Minibinder replacements against a Nocardia SCP2 sterol-binding domain-containing protein

Target sequence: MYDITEIDPAQVSPGEFKNLIASTSDEKLRAALADPNIRNTMLDTVFARMPDRLSVDEARGVDATVLWRVGQTPDEWLVTIRDGGCTVTKATAGVKPTVSLTLGDVLFLRLLSGQASGTKSMLSGKLRVKGDVLFARRVEKLFSTD

Starting binder: DEAEEAEKNYKKFVKALRKEIKELAKELKKLEKKGGGSKDKIKKAKKKIKEKYRFIPVLRKTFEEEYQKLLEEAENQ

All structures and binding outcomes here are computed predictions, with no laboratory measurements behind them.

1. Problem: In the starting binder, our first template, Phe13 touches the target's Met122, Leu123 and Val133, Leu17 touches Val133, Glu20 lies near Asp132, and Glu66 pairs with Lys120. Would you expect Phe13Leu, Leu17Phe, Glu20Pro and Glu66Arg together to destabilise the complex? Solution: Yes, it is likely greatly destabilised, and no reliable pose emerges. Proline may disrupt the first helix and arginine may repel Lys120, but neither replacement is isolated.

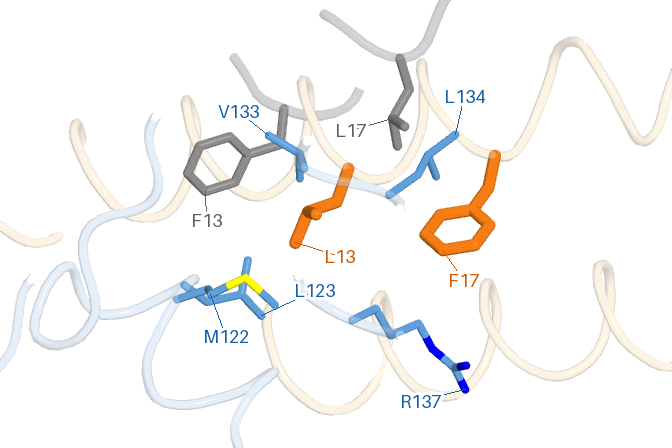
Phe13Leu and Leu17Phe near target Met122, Leu123, Val133, Leu134 and Arg137, with old side chains gray, new ones orange and target residues blue. In every panel, a dashed line is a polar contact in that particular model; the discussion ignores those that don't recur across predictions.

2. Problem: Binder Tyr10 grazes the target's Leu123. How would you characterise the outcome of Tyr10Phe? Solution: Predicted binding is essentially unchanged. Phenylalanine rests more fully against Leu123, but the hydroxyl seems to matter little, and tyrosine stays.

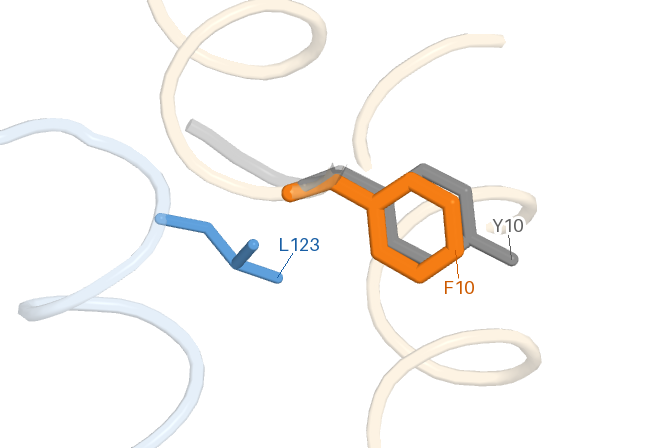
Tyr10Phe beside target Leu123.

3. Problem: Binder Asn9 touches the target's Leu123 and hydrogen-bonds to its backbone. Is the Asn9Tyr mutant a stronger or weaker binder than the template? Solution: Far weaker, by prediction. Tyrosine spreads over target Leu123, Ser124 and Gly125 and bonds to Arg128, which apparently cannot make up for the lost backbone bond.

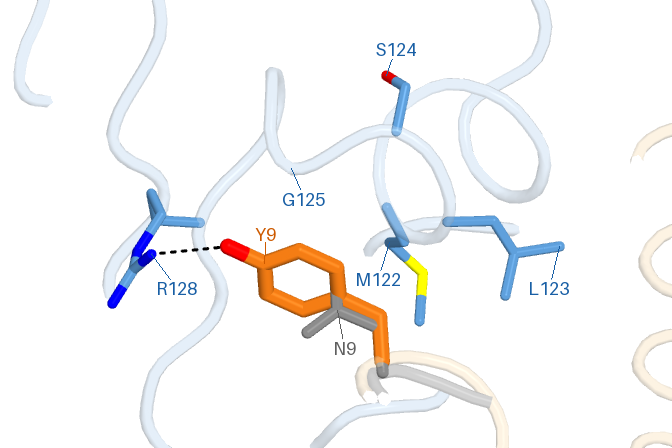
Asn9Tyr with target Met122, Leu123, Ser124, Gly125 and Arg128.

4. Problem: Leu59, on the binder's second helix, lies against the target's Leu123. Would you expect Leu59Ser to destabilise the complex? Solution: Yes, severe destabilisation is likely, with no dependable pose. Small, polar serine probably leaves a gap in the hydrophobic cover around Leu123.

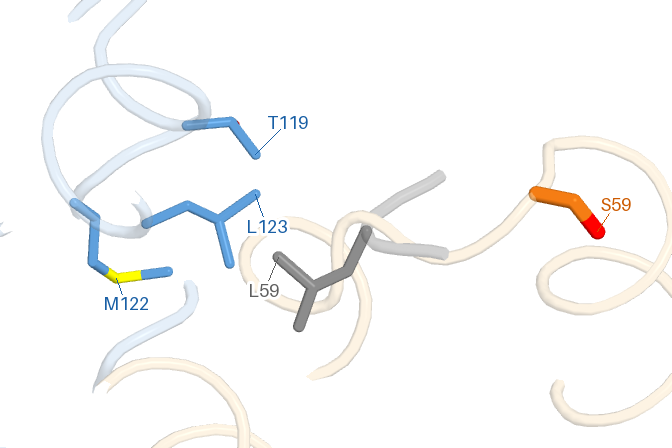
Leu59Ser, overlaid on the template's pose, near target Thr119, Met122 and Leu123.

5. Problem: Binder Phe13 sits against the target's Met122, Leu123 and Val133. What is the outcome of Phe13Tyr? Solution: Predicted binding improves, and this mutant becomes the template. The ring touches target Met122, Val129 and Val133 and hydrogen-bonds to the backbone of Val129, in a strand. The hydroxyl plausibly adds a polar anchor while preserving aromatic packing. Binder Glu20 also gains a bond to the target's Val133 backbone.

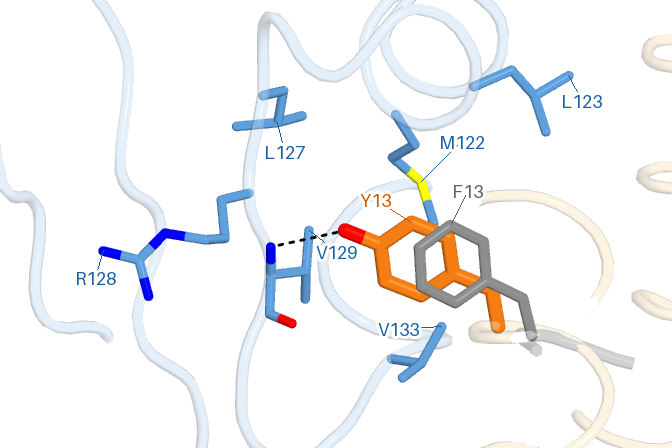
Phe13Tyr with target Met122, Leu123, Leu127, Arg128, Val129 and Val133.

6. Problem: Binder Ala6 brushes the target's Leu123, Tyr13 bonds to Val129, Glu20 meets Asp132 and Val133, and Leu59 covers Leu123. Does combining Ala6Gly, Tyr13Phe, Glu20Phe and Leu59Tyr give a stronger or weaker binder? Solution: A far weaker one is predicted, without a trustworthy pose. Losing the hydroxyl at 13 probably hurts, though added bulk or helix-loosening glycine could contribute.

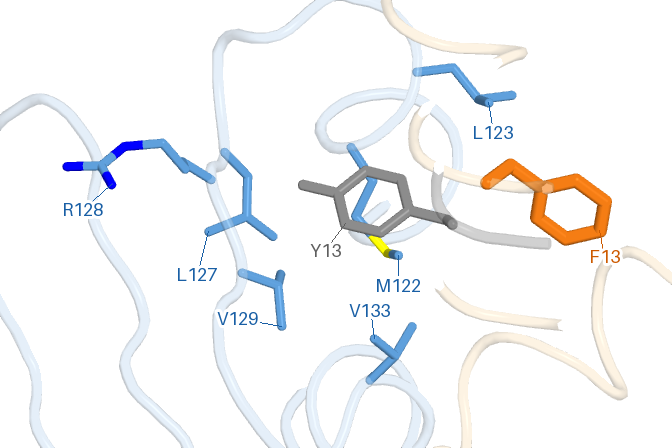
Tyr13Phe, overlaid on the template's pose, near target Met122, Leu123, Val129 and Val133.

7. Problem: Binder Lys52 forms a salt bridge with the target's Asp132. Would you expect Lys52Ala to destabilise the complex? Solution: No, stability likely stays about the same, and the template stands. Alanine and binder Leu17 and Glu20 now touch target Leu134, perhaps offsetting the loss of this bridge and another between binder Glu51 and target Arg138.

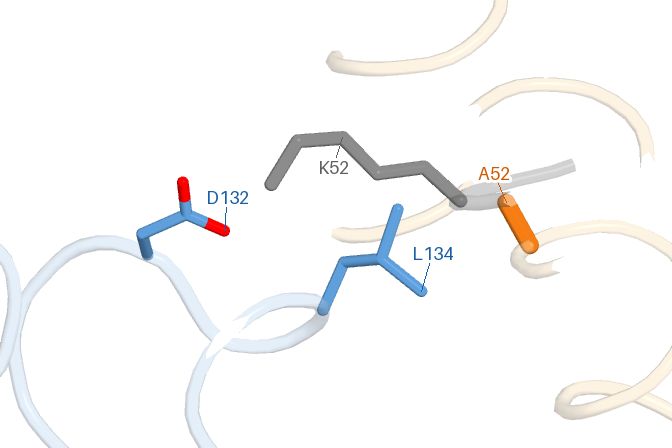
Lys52Ala with target Asp132 and Leu134.

8. Problem: Binder Glu20 bonds to the target's Val133 backbone but sits near the similarly charged Asp132. How would you characterise Glu20Gln? Solution: Predicted binding hardly changes, so it is not adopted. Glutamine bonds to the target's Gly131 backbone instead, and relief from repulsion may balance the contacts surrendered.

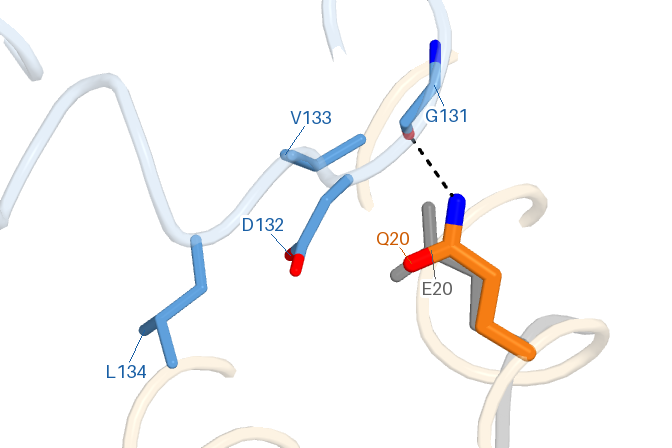
Glu20Gln with target Gly131, Asp132, Val133 and Leu134.

9. Problem: Binder Lys48 has no consistent target contact. Is Lys48Leu stronger or weaker than the template? Solution: Neither; it is predicted to be on par. Leucine only skims target Leu134, probably burying too little surface to matter.

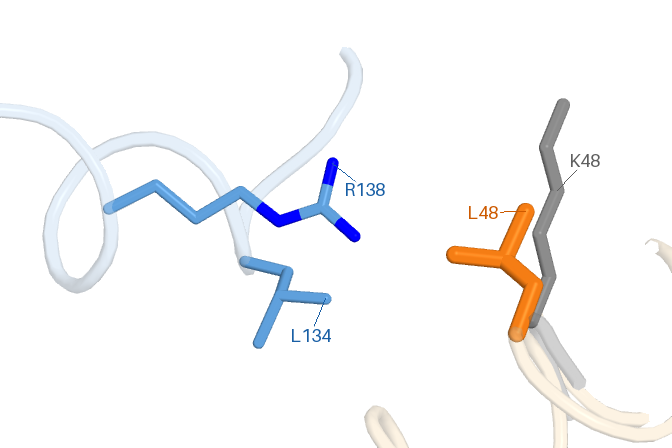
Lys48Leu near target Leu134 and Arg138.

10. Problem: Binder Lys52 pairs with the target's Asp132. Would you expect Lys52Arg to destabilise the complex? Solution: No, stability is likely similar. Arginine preserves the salt bridge, but since alanine does equally well, positive charge here appears optional.

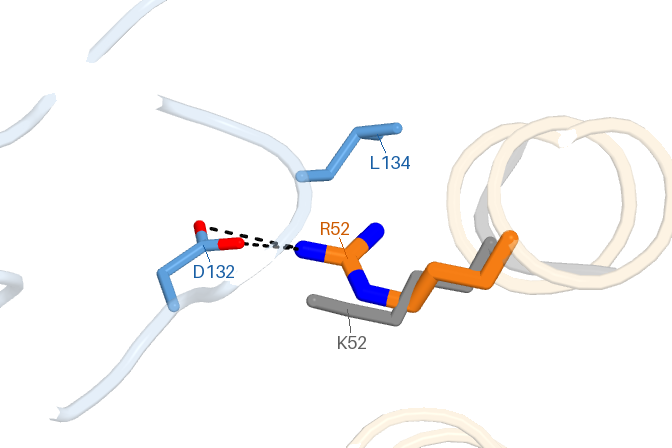
Lys52Arg with target Asp132 and Leu134.

11. Problem: Binder Tyr13 bonds to the target's Val129, Ala16 grazes Val133, Glu20 meets Asp132 and Val133, and Phe55 lies against Leu134 and Arg137. What follows from Tyr13Phe, Ala16Gly, Glu20Asn and Phe55Glu together? Solution: Predicted binding is impaired. The binder shifts, positions 13 and 55 keep only glancing contacts, and Leu59 leaves target Leu123. Asn20 bonds to target Asp132 and the Leu134 backbone, apparently too little compensation, though no replacement can be singled out.

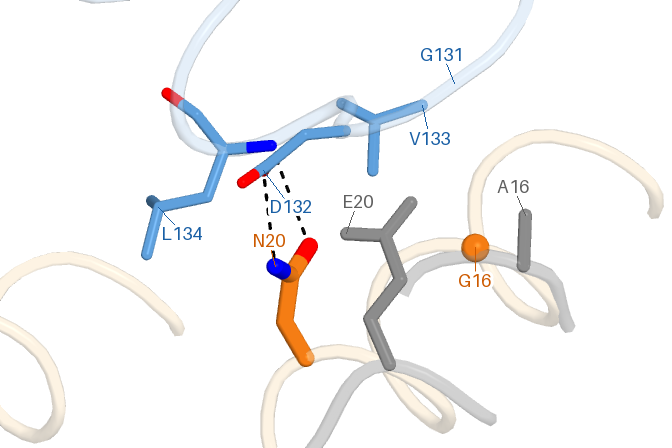
Glu20Asn and Ala16Gly with target Gly131, Asp132, Val133 and Leu134.

12. Problem: Binder Phe55 rests against the target's Leu134 and Arg137. Is Phe55Leu stronger or weaker than the template? Solution: It is predicted to be far weaker. Leucine reaches the same partners, but binder Leu59 and Phe63 lose target Leu123. The phenyl ring may be needed to seat the second helix properly.

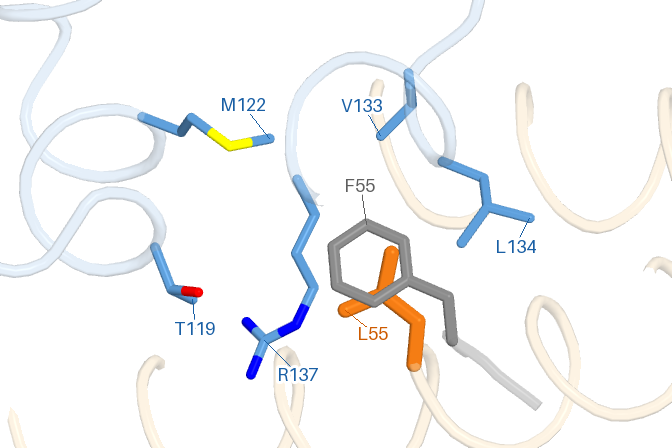
Phe55Leu with target Thr119, Met122, Val133, Leu134 and Arg137.

13. Problem: Binder Glu27, on the first helix, makes no lasting target contact. Would you expect Glu27Lys to destabilise the complex? Solution: No, stability likely holds steady. Lysine also finds no partner, so the charge reversal presumably falls outside the interface.

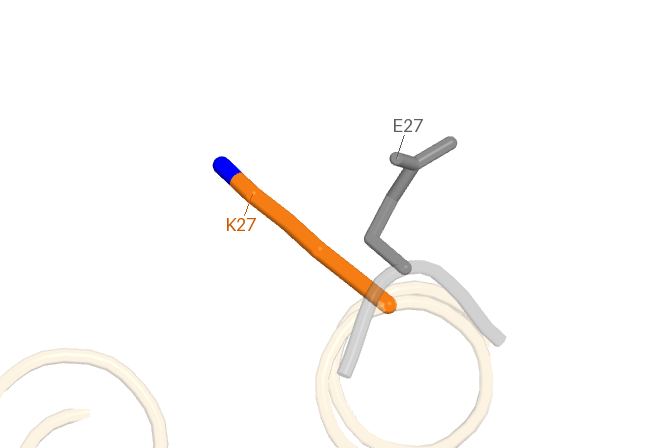
Glu27Lys, with no target residue close enough to draw.

14. Problem: Binder Glu66 lies along the target's Lys120 and forms a salt bridge with it. What is the outcome of Glu66Asp? Solution: Predicted binding is impaired. Aspartate keeps the charge but scarcely reaches Lys120, and binder Phe63 loses target Leu123. Side-chain length therefore seems important here.

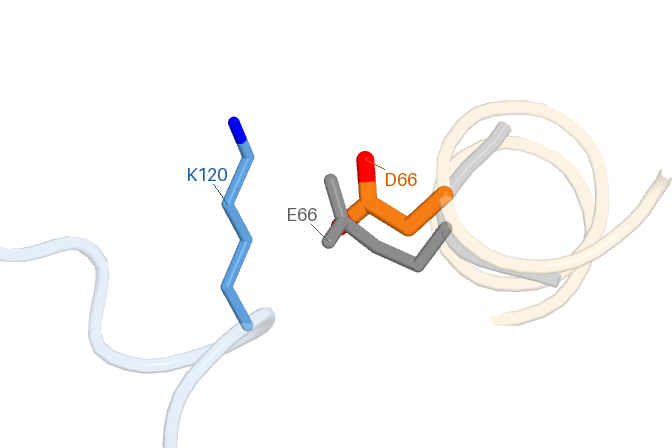
Glu66Asp beside target Lys120.

15. Problem: Binder Lys39, early in the second helix, has no regular target partner. Is Lys39Arg stronger or weaker than the template? Solution: Neither, with predicted binding about level. Arginine also stays clear of the target, which probably explains the indifference.

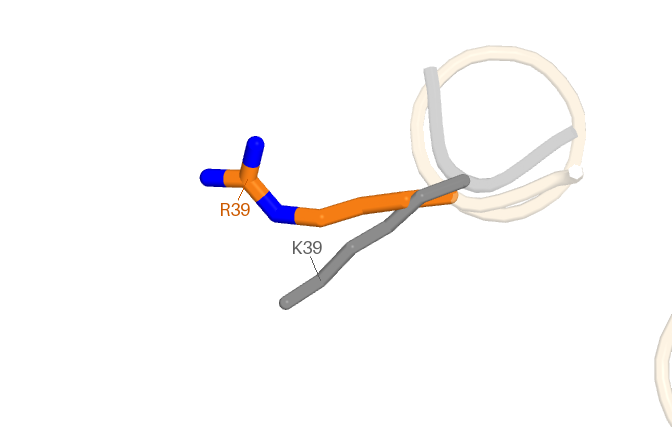
Lys39Arg, with no target residue within drawing range.

16. Problem: Binder Glu5 skims the target's Leu123, Ser124 and Gly125, Ala6 brushes Leu123, and Asn9 and Tyr13 bond to the backbones of Leu123 and Val129 respectively. Would you expect Glu5Asn, Ala6Thr, Asn9Ser and Tyr13Asn together to destabilise the complex? Solution: Yes, it is likely heavily destabilised. Thr6 touches target Leu123 and Ser9 bonds to the Met122 and Leu123 backbones, but Asn13 retains only Met122, and binder Leu17 loses target Val133. The missing ring is a plausible cause, though not isolated.

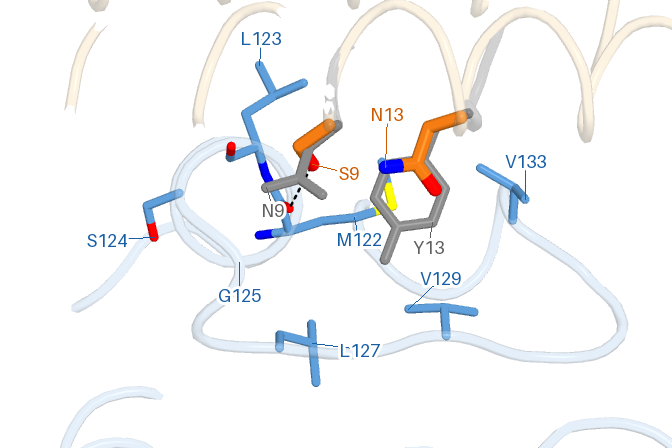
Tyr13Asn and Asn9Ser near target Met122, Leu123, Val129 and Val133.

17. Problem: Binder Tyr10 grazes the target's Leu123, Leu17 touches Val133, Glu20 meets Asp132 and Val133, and Phe55 contacts Leu134 and Arg137. How would you characterise Tyr10Phe, Leu17Phe, Glu20Arg and Phe55Tyr combined? Solution: Predicted binding is greatly impaired. In a shifted pose, Arg20 pairs with target Asp132, Phe17 adds Leu134, and Tyr55 bonds to target Glu58. Binder Leu59 loses target Leu123, suggesting that these gains displace more valuable packing, though the responsible replacement is unclear.

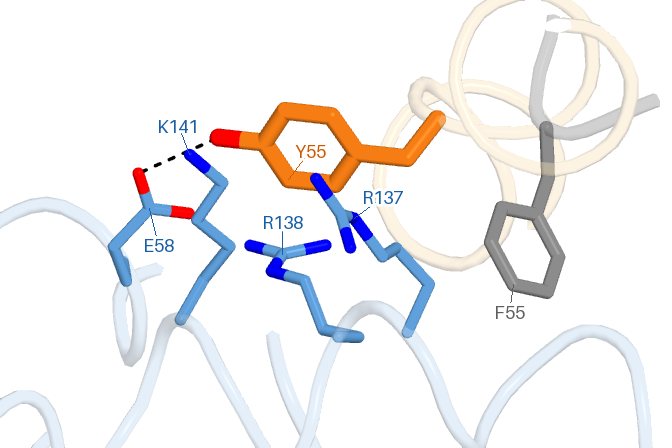
Phe55Tyr, with the template overlaid on the new pose, near target Glu58, Arg137, Arg138 and Lys141.

18. Problem: Binder Ala6 brushes the target's Leu123, Glu20 meets Asp132 and Val133, Ser38 sits in a loop without a target partner, and Lys52 pairs with Asp132. Do Ala6Leu, Glu20Gln, Ser38Ala and Lys52Ala together give a stronger or weaker binder? Solution: A stronger one is predicted, and it becomes the template. Leu6 settles against target Leu123, Gln20 bonds to Asp132 and the Leu134 backbone, and Ala52 and Leu17 touch Leu134, while Ala38 stays clear. Glu20Gln and Lys52Ala each changed little alone, so the gain may reflect Leu6 or cooperation among the replacements.

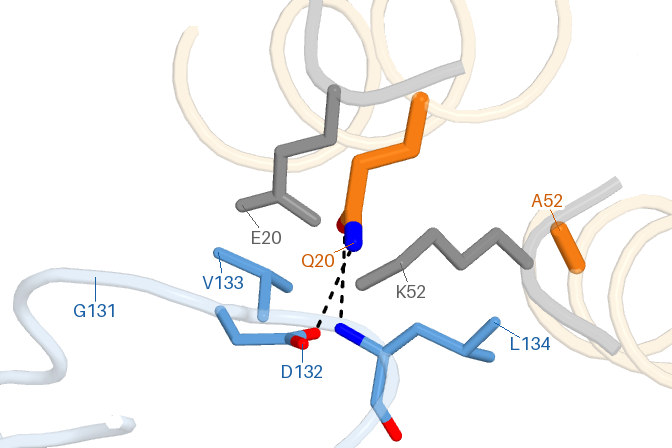
Glu20Gln and Lys52Ala with target Gly131, Asp132, Val133 and Leu134.

This last template is the best design overall, carrying Ala6Leu, Phe13Tyr, Glu20Gln, Ser38Ala and Lys52Ala. Its interface is confidently modelled, and it is predicted to bind far better than the starting binder.

Final binder: DEAEELEKNYKKYVKALRKQIKELAKELKKLEKKGGGAKDKIKKAKKKIKEAYRFIPVLRKTFEEEYQKLLEEAENQ

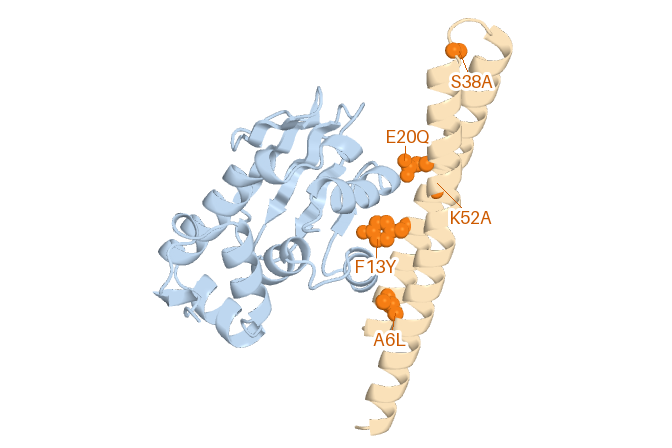
The final complex, with the target pale blue, the binder pale orange and side chains differing from the start as orange spheres.

The predictions favor hydrophobic cover over the target's Met122, Leu123, Val133 and Leu134, anchored by hydrogen bonds to its backbone. On the binder's first helix, that means compact, polar Asn9 bonding to Leu123 and aromatic Tyr13 bonding to Val129. On the second, it means Phe55 against Met122 and Arg137, hydrophobic Leu59 against Leu123, and a glutamate at 66 long enough to reach Lys120. Binder Leu6, Gln20 and Ala52 are favored as part of a combination, while Leu17 and Thr62 add packing whose value is not tested separately.

The predictions discourage tyrosine at binder position 9, smaller side chains at 55, 59 or 66, and combinations that remove Tyr13 or pull Leu59 off target Leu123. The replacements tried singly at 10, 27, 39 and 48 offer little, and a salt bridge to target Asp132 appears dispensable.